Side-chain choices in a minibinder against a DUF982 protein

A phenylalanine, set among leucines, isoleucines and polar side chains, marks this mostly helical site on a DUF982 domain-containing protein from Mesorhizobium. All structures and effects on binding described here are computed, and none has been tested by experiment.

Target sequence: MPMRHPADIAIYPNDLEMLQRVFIRHCTANQCSMASTMAHDTASELISLFQAGIEDEAELDLILSRRSQPFRKAG

Starting binder, 88 residues: PSEKERLEKLLKELKAGLVLMKIVPKNIGPMSIESLKALIEFLKEQMEKAEKLKDFDREAFEELFNGFKRLKEAHEKELKEKEKEANQ

Predicted structure:
């Protein structure tokens, strides 16, 4: 019994919860409002990565973190 | 965590969810009946969670609840049409 095929898959609730966590972490790390254009571009990229088959939470985190500069404080 | 901290976390989660759910139809191709049903149930859950904000942040509750409701209704229409086609 095939549970899922690539052609049948959109985004399921567990995937959405995972994507929410990644999105929140990224926006928090960059001090970026979720309503901003930057946040919407990030969300679009996140969905596109998921559609491309990158479904692992840690991998998605890594990809997004490499594209943004780390937040730094003088200390 | 305090009740205020839990509600603030919930608010952040629901705002993130609404942004993501507005993008999904744009980026996802045709959805199967199974996927549409799952998505509709997820949106129902977000609406139920938003109701917990009613006395904490009324404006946020209304924005989130109505936002998720609009998306749910659009997917319900798509589901109804797909089920009609599958029965032909």
């Amino acid at each position: 019994m095939p549970m899922r095929h690539p052609a049948d898959i959109a985004i399921y609730p567990n995937d959405l919860e995972m994507l929410q966590r990644v999105f929140i972490r990224h926006c928090t790390a960059n001090q970026c409002s979720m309503a901003s254009t930057m946040a919407h571009d990030t969300a679009s990229e996140l969905i596109s990565l998921f559609q491309a088959g990158i479904e692992d939470e840690a991998e998605l985190d890594l990809i997004l973190s490499r594209r943004s500069q780390p937040f730094r404080k003088a200390g | 965590p305090s009740e205020k901290e839990r509600l603030e976390k919930l608010l952040k989660e629901l705002k993130a969810g609404l942004v993501l759910m507005k993008i999904v139809p744009k980026n996802i191709g045709p959805m199967s009946i199974e996927s549409l049903k799952a998505l509709i149930e997820f949106l129902k859950e977000q609406m139920e969670k938003a109701e917990k904000l009613k006395d904490f942040d009324r404006e946020a509750f209304e924005e989130l609840f109505n936002g998720f409701k609009r998306l749910k209704e659009a997917h319900e229409k798509e589901l109804k049409e797909k089920e009609k086609e599958a029965n032909q």

Every mutation is in the binder, and the residues it is said to touch are the target's. Each trial is built on the running best, initially the starting binder.

1. What is the binding outcome of leucine 20 to aspartate, serine 35 to arginine and phenylalanine 42 to tyrosine? On the binder's first helix, Leu20 contacts target Leu19, Gln20, Phe23, Ala43 and Ile47. On its second, Ser35 grazes target Ile9 and Ala10, and Phe42 meets Pro13 and Leu16. Prediction: Greatly impaired binding. No reliable binding pose emerges. Burying a charge at position 20 is a likely cause, though no mutation is isolated.

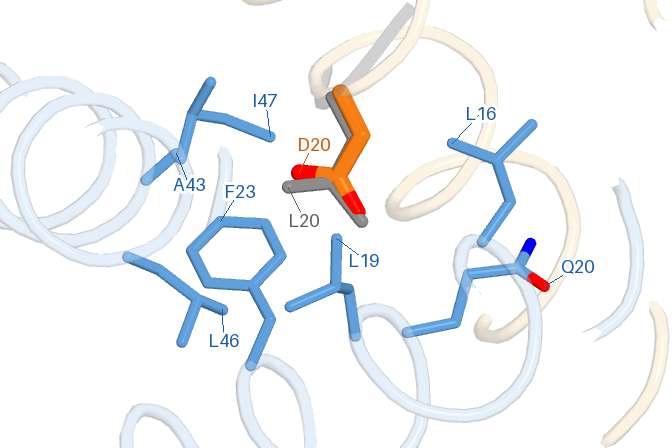
Leucine 20 to aspartate, overlaid on the earlier pose near target Phe23 and Ile47, with the old side chain gray, the new orange and target residues blue. These views use one predicted model apiece and draw its polar contacts as dashes; a bond that most other predictions lack is treated as absent in the text.

2. How should asparagine 27 to glutamine rank against the running best? Late in the first helix, Asn27 touches target Ile47 and hydrogen-bonds to Ser48, the Ser44 backbone and, through its own backbone, Gln51. Prediction: Above it, becoming the running best. Gln27 loses the Gln51 bond but adds packing and another hydrogen bond at Ser44, suggesting that its extra reach helps.

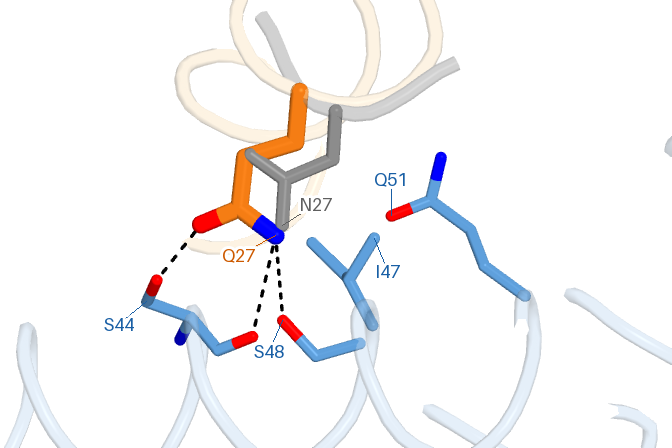
Asparagine 27 to glutamine, with target Ser44 and Ser48.

3. Would valine 19 to leucine help or hurt the interaction? Val19, in the first helix, rests against target Phe23, Met34 and His40. Prediction: Neither, really, so valine stays. Leucine trades Met34 for Ala39, apparently an even exchange of nonpolar contacts.

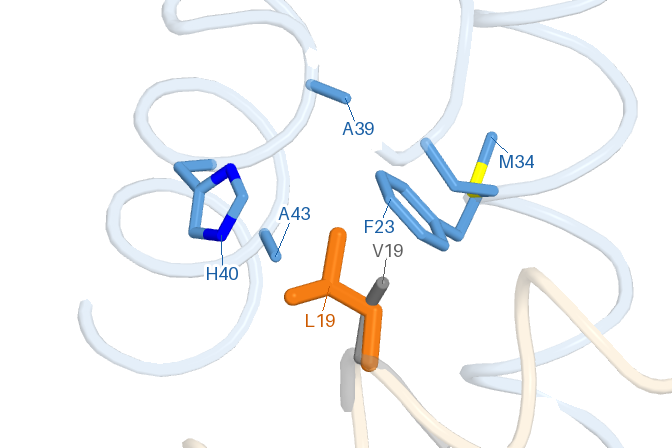
Valine 19 to leucine, with target Phe23, Ala39 and His40.

4. What happens to binding with glutamate 13 to arginine, leucine 20 to phenylalanine and glutamine 27 to arginine? Glu13, in the first helix, touches target Ile24, and its backbone hydrogen-bonds to Gln20. Leu20 sits against target Phe23 and its neighbours, while Gln27 bonds to Ser44 and Ser48. Prediction: It is greatly impaired. Arg13 and Phe20 both lose target Gln20, and Arg27 loses the serine bonds. The larger side chains may fit poorly, but their effects cannot be separated.

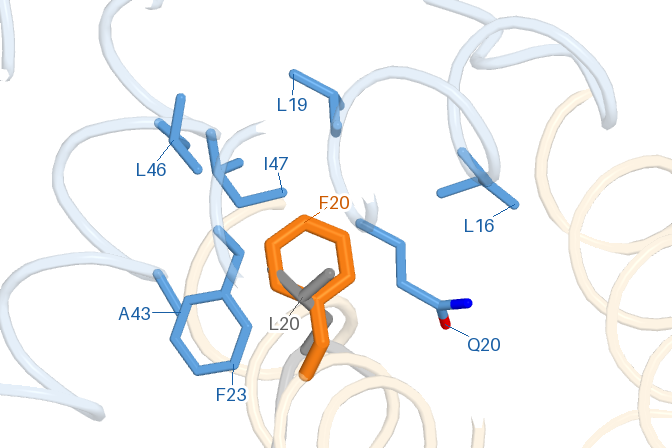
Leucine 20 to phenylalanine, with target Leu19, Phe23 and Ile47.

5. Where should alanine 16 to valine rank? Ala16, in the first helix, nestles among target Phe23, Ile24 and Met34. Prediction: Far below the running best. The binder cannot be placed with confidence, probably because a space suited to a methyl group cannot take a branched side chain.

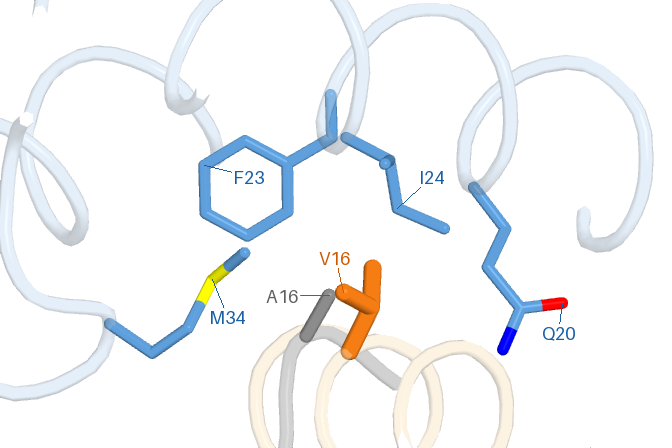
Alanine 16 to valine, with target Phe23, Ile24 and Met34.

6. Would glutamine 27 to serine help or hurt? Gln27 lies against target Ser44 and Ile47 and hydrogen-bonds to Ser44 and Ser48. Prediction: Hurt. Ser27 keeps Ile47 and bonds through its backbone to Gln51, but seems too short to reach either target serine.

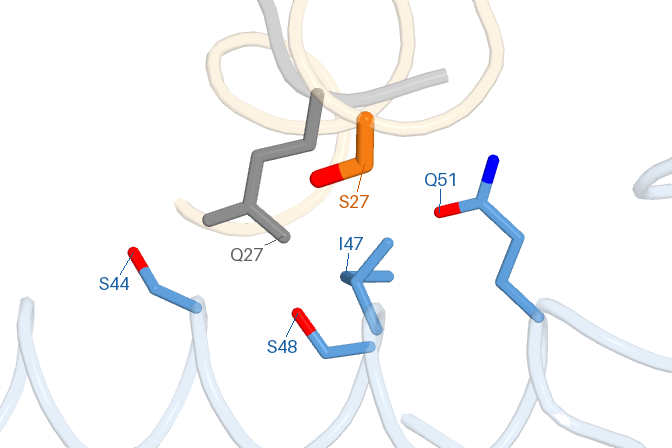
Glutamine 27 to serine, with target Ser44, Ile47 and Gln51.

7. How does binding respond to isoleucine 23 to threonine, glutamine 27 to aspartate and alanine 38 to isoleucine? Ile23, in the first helix, contacts target His40, Ala43, Ser44 and Ile47, and Gln27 engages Ser44 and Ser48. Ala38, in the second, meets target Tyr12 and Pro13. Prediction: It is greatly impaired. The modelled complex has no dependable arrangement. Placing short polar groups beside the hydrophobic target Ile47 may be costly, though any of the mutations could contribute.

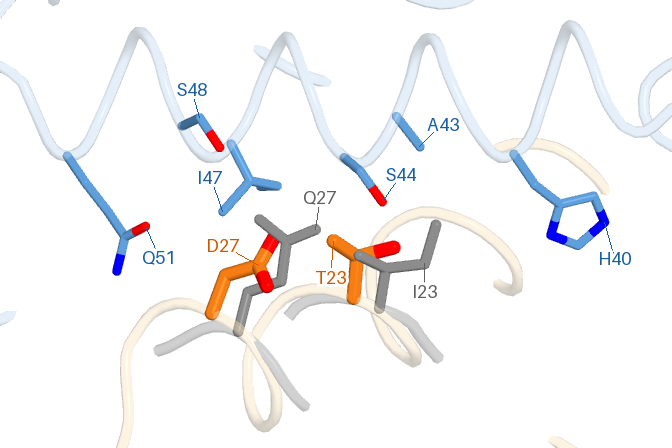
Glutamine 27 to aspartate and isoleucine 23 to threonine, with target Ser44 and Ile47.

8. How should serine 35 to phenylalanine rank? In the running best, Ser35 hydrogen-bonds to the backbone of Ile11, in a target loop. Prediction: Below the running best. Phe35 touches Ile11 without that bond, and nonpolar contact apparently does not make up for it.

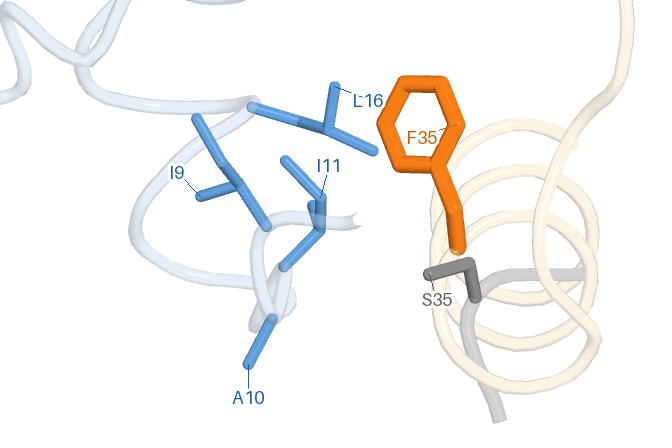
Serine 35 to phenylalanine, with target Ala10 and Ile11.

9. Would glutamate 13 to tryptophan help or hurt? Glu13 leans on target Ile24 and bonds through its backbone to Gln20. Prediction: Help greatly, giving a new running best. Trp13 keeps both interactions and spreads across target Glu17, Gln20 and Arg21. The gain may come from this wider coverage, from removing a negative charge near Glu17, or from both.

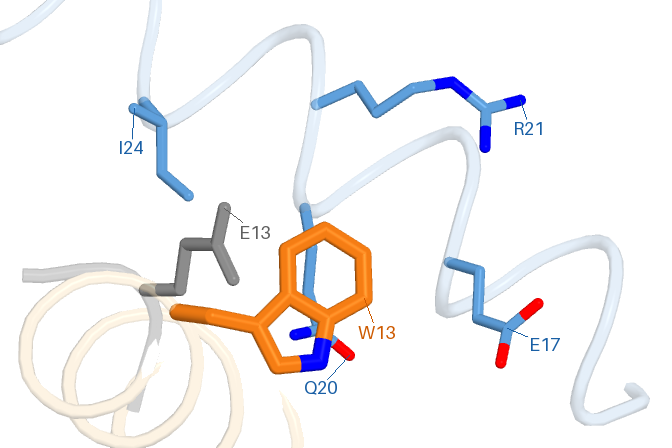
Glutamate 13 to tryptophan, with target Glu17, Gln20, Arg21 and Ile24.

10. What is the binding outcome of glutamine 27 to leucine? The Gln27 side chain touches target Ser44 and Ile47 and hydrogen-bonds to Ser44 and Ser48. Prediction: Essentially unchanged binding, so glutamine stays. Leu27 loses the serine bonds but preserves the packing and a backbone bond to target Gln51. Filling this space may matter more than polarity.

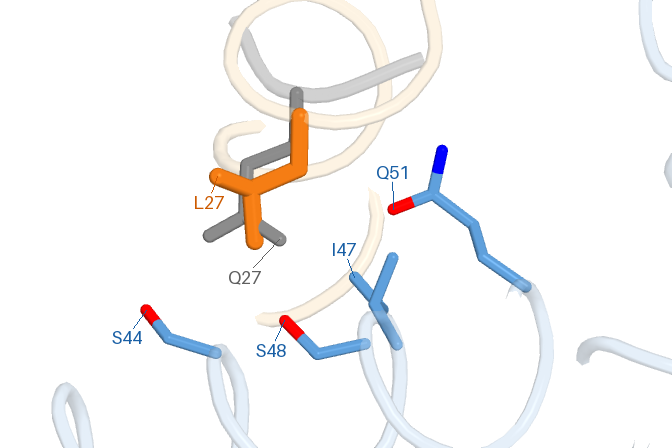
Glutamine 27 to leucine, with target Ser44, Ile47 and Ser48.

11. Where should alanine 16 to glutamine rank? Ala16 now sits against target Phe23 and Ile24. Prediction: Far below the running best. As with valine, no convincing pose is found. Two chemically different replacements fare alike, which points to a lack of room.

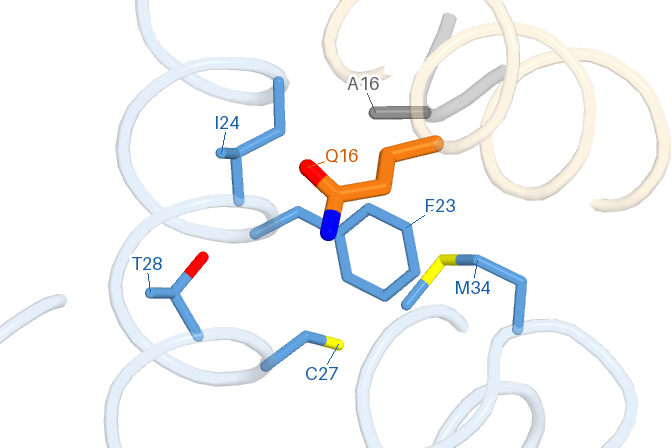
Alanine 16 to glutamine, with target Phe23, Ile24 and Cys27.

12. Would lysine 12 to glutamate, lysine 15 to methionine and isoleucine 23 to valine, all in the first helix, help or hurt? Both lysines touch target Met34, Lys12 also reaches Ile24, and Ile23 contacts Ala43, Ser44 and Ile47. Prediction: Neither, really, and none is kept. Glu12 loses Met34 and Met15 only brushes it, while Val23 retains all of isoleucine's partners. Binder Ala16 picks up Met34, perhaps compensating.

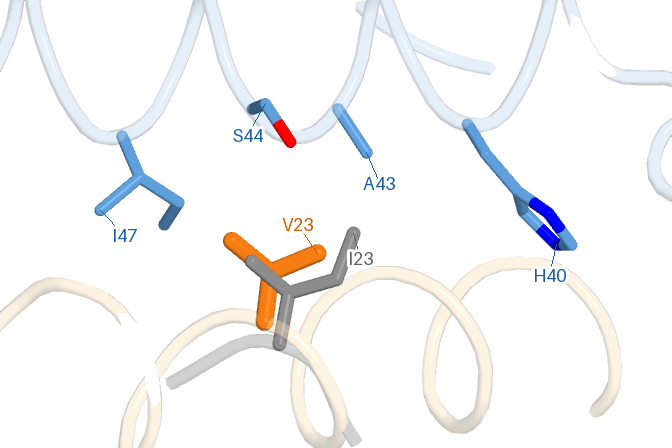
Isoleucine 23 to valine, with target Ala43, Ser44 and Ile47.

13. What happens to binding with glutamine 27 to phenylalanine, glutamate 34 to aspartate and alanine 38 to isoleucine? Gln27 bonds to target Ser44, Ser48 and Gln51. In the second helix, Glu34 hydrogen-bonds to target Tyr12 and Ala38 touches Pro13. Prediction: It is impaired. Phe27 covers Ser44, Ile47 and Ser48 without hydrogen bonds, Asp34 makes no lasting contact, and Ile38 adds Tyr12. Added bulk or the combined loss of bonds could be responsible.

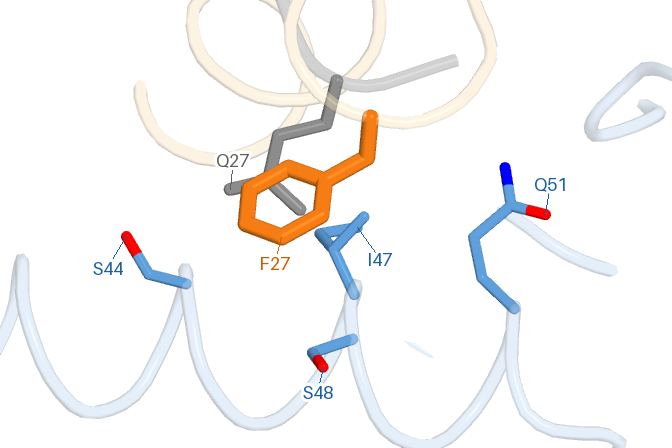
Glutamine 27 to phenylalanine, with target Ser44, Ile47 and Ser48.

14. How should glutamate 34 to isoleucine rank? Glu34 both rests on target Tyr12 and hydrogen-bonds to it. Prediction: About level with the running best, which stands. Ile34 hardly reaches Tyr12, so that interaction seems to contribute little.

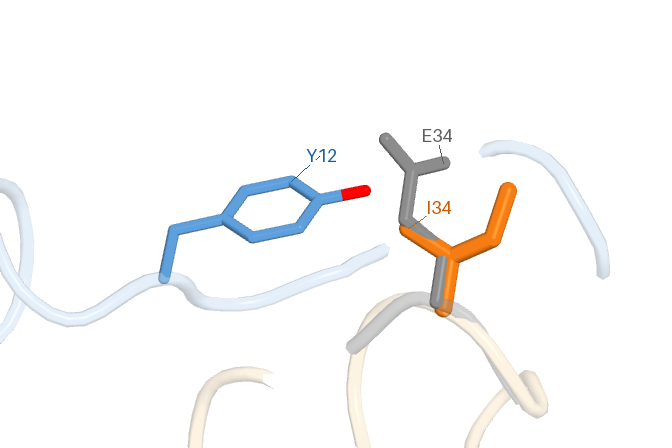
Glutamate 34 to isoleucine, with target Tyr12.

15. Would lysine 12 to leucine, glycine 17 to methionine and serine 35 to glutamine help or hurt? Lys12 contacts target Ile24 and Met34, Gly17 in the first helix skims Gln20, and Ser35 bonds to the Ile11 backbone. Prediction: Help, and all three enter the running best. Leu12 keeps only Met34, while Met17 reaches target Leu16, Glu17 and Gln20. Gln35 preserves the Ile11 bond and adds Ala10 and Tyr12. The extra packing plausibly explains the gain, but no single mutation can be credited.

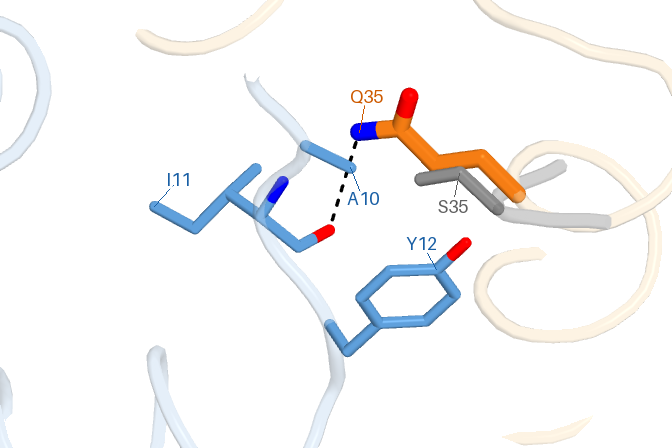
Serine 35 to glutamine, with target Ala10, Ile11 and Tyr12.

16. How does binding respond to tryptophan 13 to tyrosine? Trp13 now lies over target Gln20 and Ile24, its backbone still bonded to Gln20. Prediction: It is essentially unchanged, and tryptophan stays. Tyr13 makes the same contacts, so a smaller ring appears sufficient.

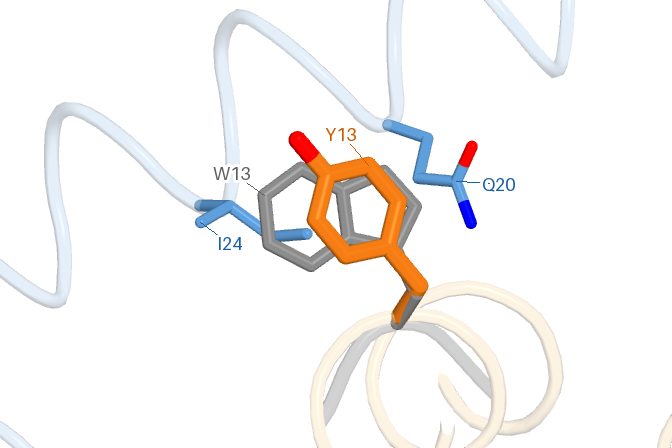
Tryptophan 13 to tyrosine, with target Gln20 and Ile24.

17. Where should tryptophan 13 to valine rank? The Trp13 ring covers target Gln20 and Ile24. Prediction: About level with the running best, which is retained. Val13 keeps only the backbone bond to Gln20, so packing does not explain the result. Perhaps losing glutamate is what counts in trial 9, or binder Met17 now makes the ring dispensable.

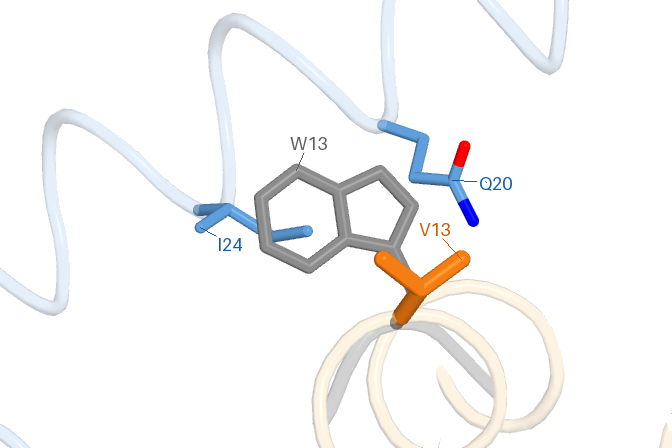
Tryptophan 13 to valine, with target Gln20 and Ile24.

18. Would leucine 14 to threonine help or hurt? Leu14, in the first helix, makes only glancing contact with target Gln20. Prediction: Neither, really, so leucine stays. Thr14 is similarly peripheral, which probably explains the tolerance.

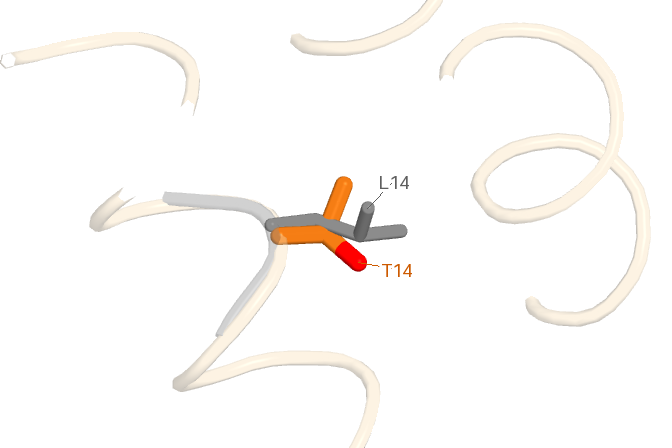
Leucine 14 to threonine, with no target residue near enough to draw.

19. What is the binding outcome of glutamine 35 to tryptophan? Gln35 contacts target Ala10 and Tyr12 and hydrogen-bonds to the Ile11 backbone. Prediction: Essentially unchanged binding, and glutamine stays. Trp35 lies along the target loop from Ile9 to Tyr12 and, unlike phenylalanine, keeps the Ile11 bond. That bond seems to matter more than size.

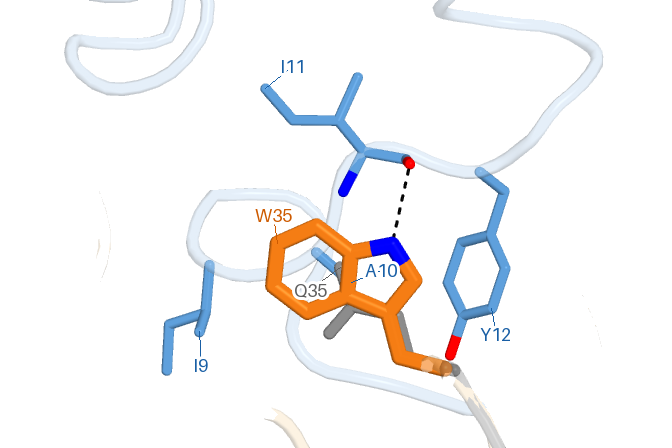
Glutamine 35 to tryptophan, with target Ile9 through Tyr12.

The best design overall comes from trial 15 and is predicted to bind far better than the start. It carries lysine 12 to leucine, glutamate 13 to tryptophan, glycine 17 to methionine, asparagine 27 to glutamine and serine 35 to glutamine.

Final sequence: PSEKERLEKLLLWLKAMLVLMKIVPKQIGPMSIEQLKALIEFLKEQMEKAEKLKDFDREAFEELFNGFKRLKEAHEKELKEKEKEANQ

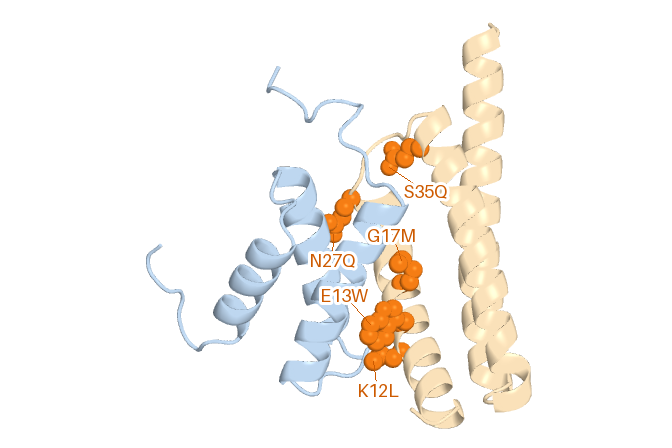
The final complex, with the target pale blue, the binder pale orange and side chains that differ from the start as orange spheres.

The predictions favor a binder whose first helix lays a nonpolar face across target Phe23, Ile24 and Ile47. That face has a small alanine at position 16, leucine at 20 and an aliphatic residue such as isoleucine or valine at 23. Binder position 27 does best with glutamine or leucine, which both fit against target Ser44. At binder position 13, tryptophan is favored over glutamate, and tyrosine or valine serves as well in the final design. Methionine at 17 adds contact as part of a favorable combination. On the second helix, position 35 suits a residue that hydrogen-bonds to the target Ile11 backbone. Binder positions 14, 19 and 34 each tolerate the single replacement tried.

The predictions argue against enlarging binder Ala16, shortening Gln27 or giving up the hydrogen bond at position 35. They also discourage a charged or aromatic residue at 20 and a polar one at 23, although that evidence comes only from combined mutations.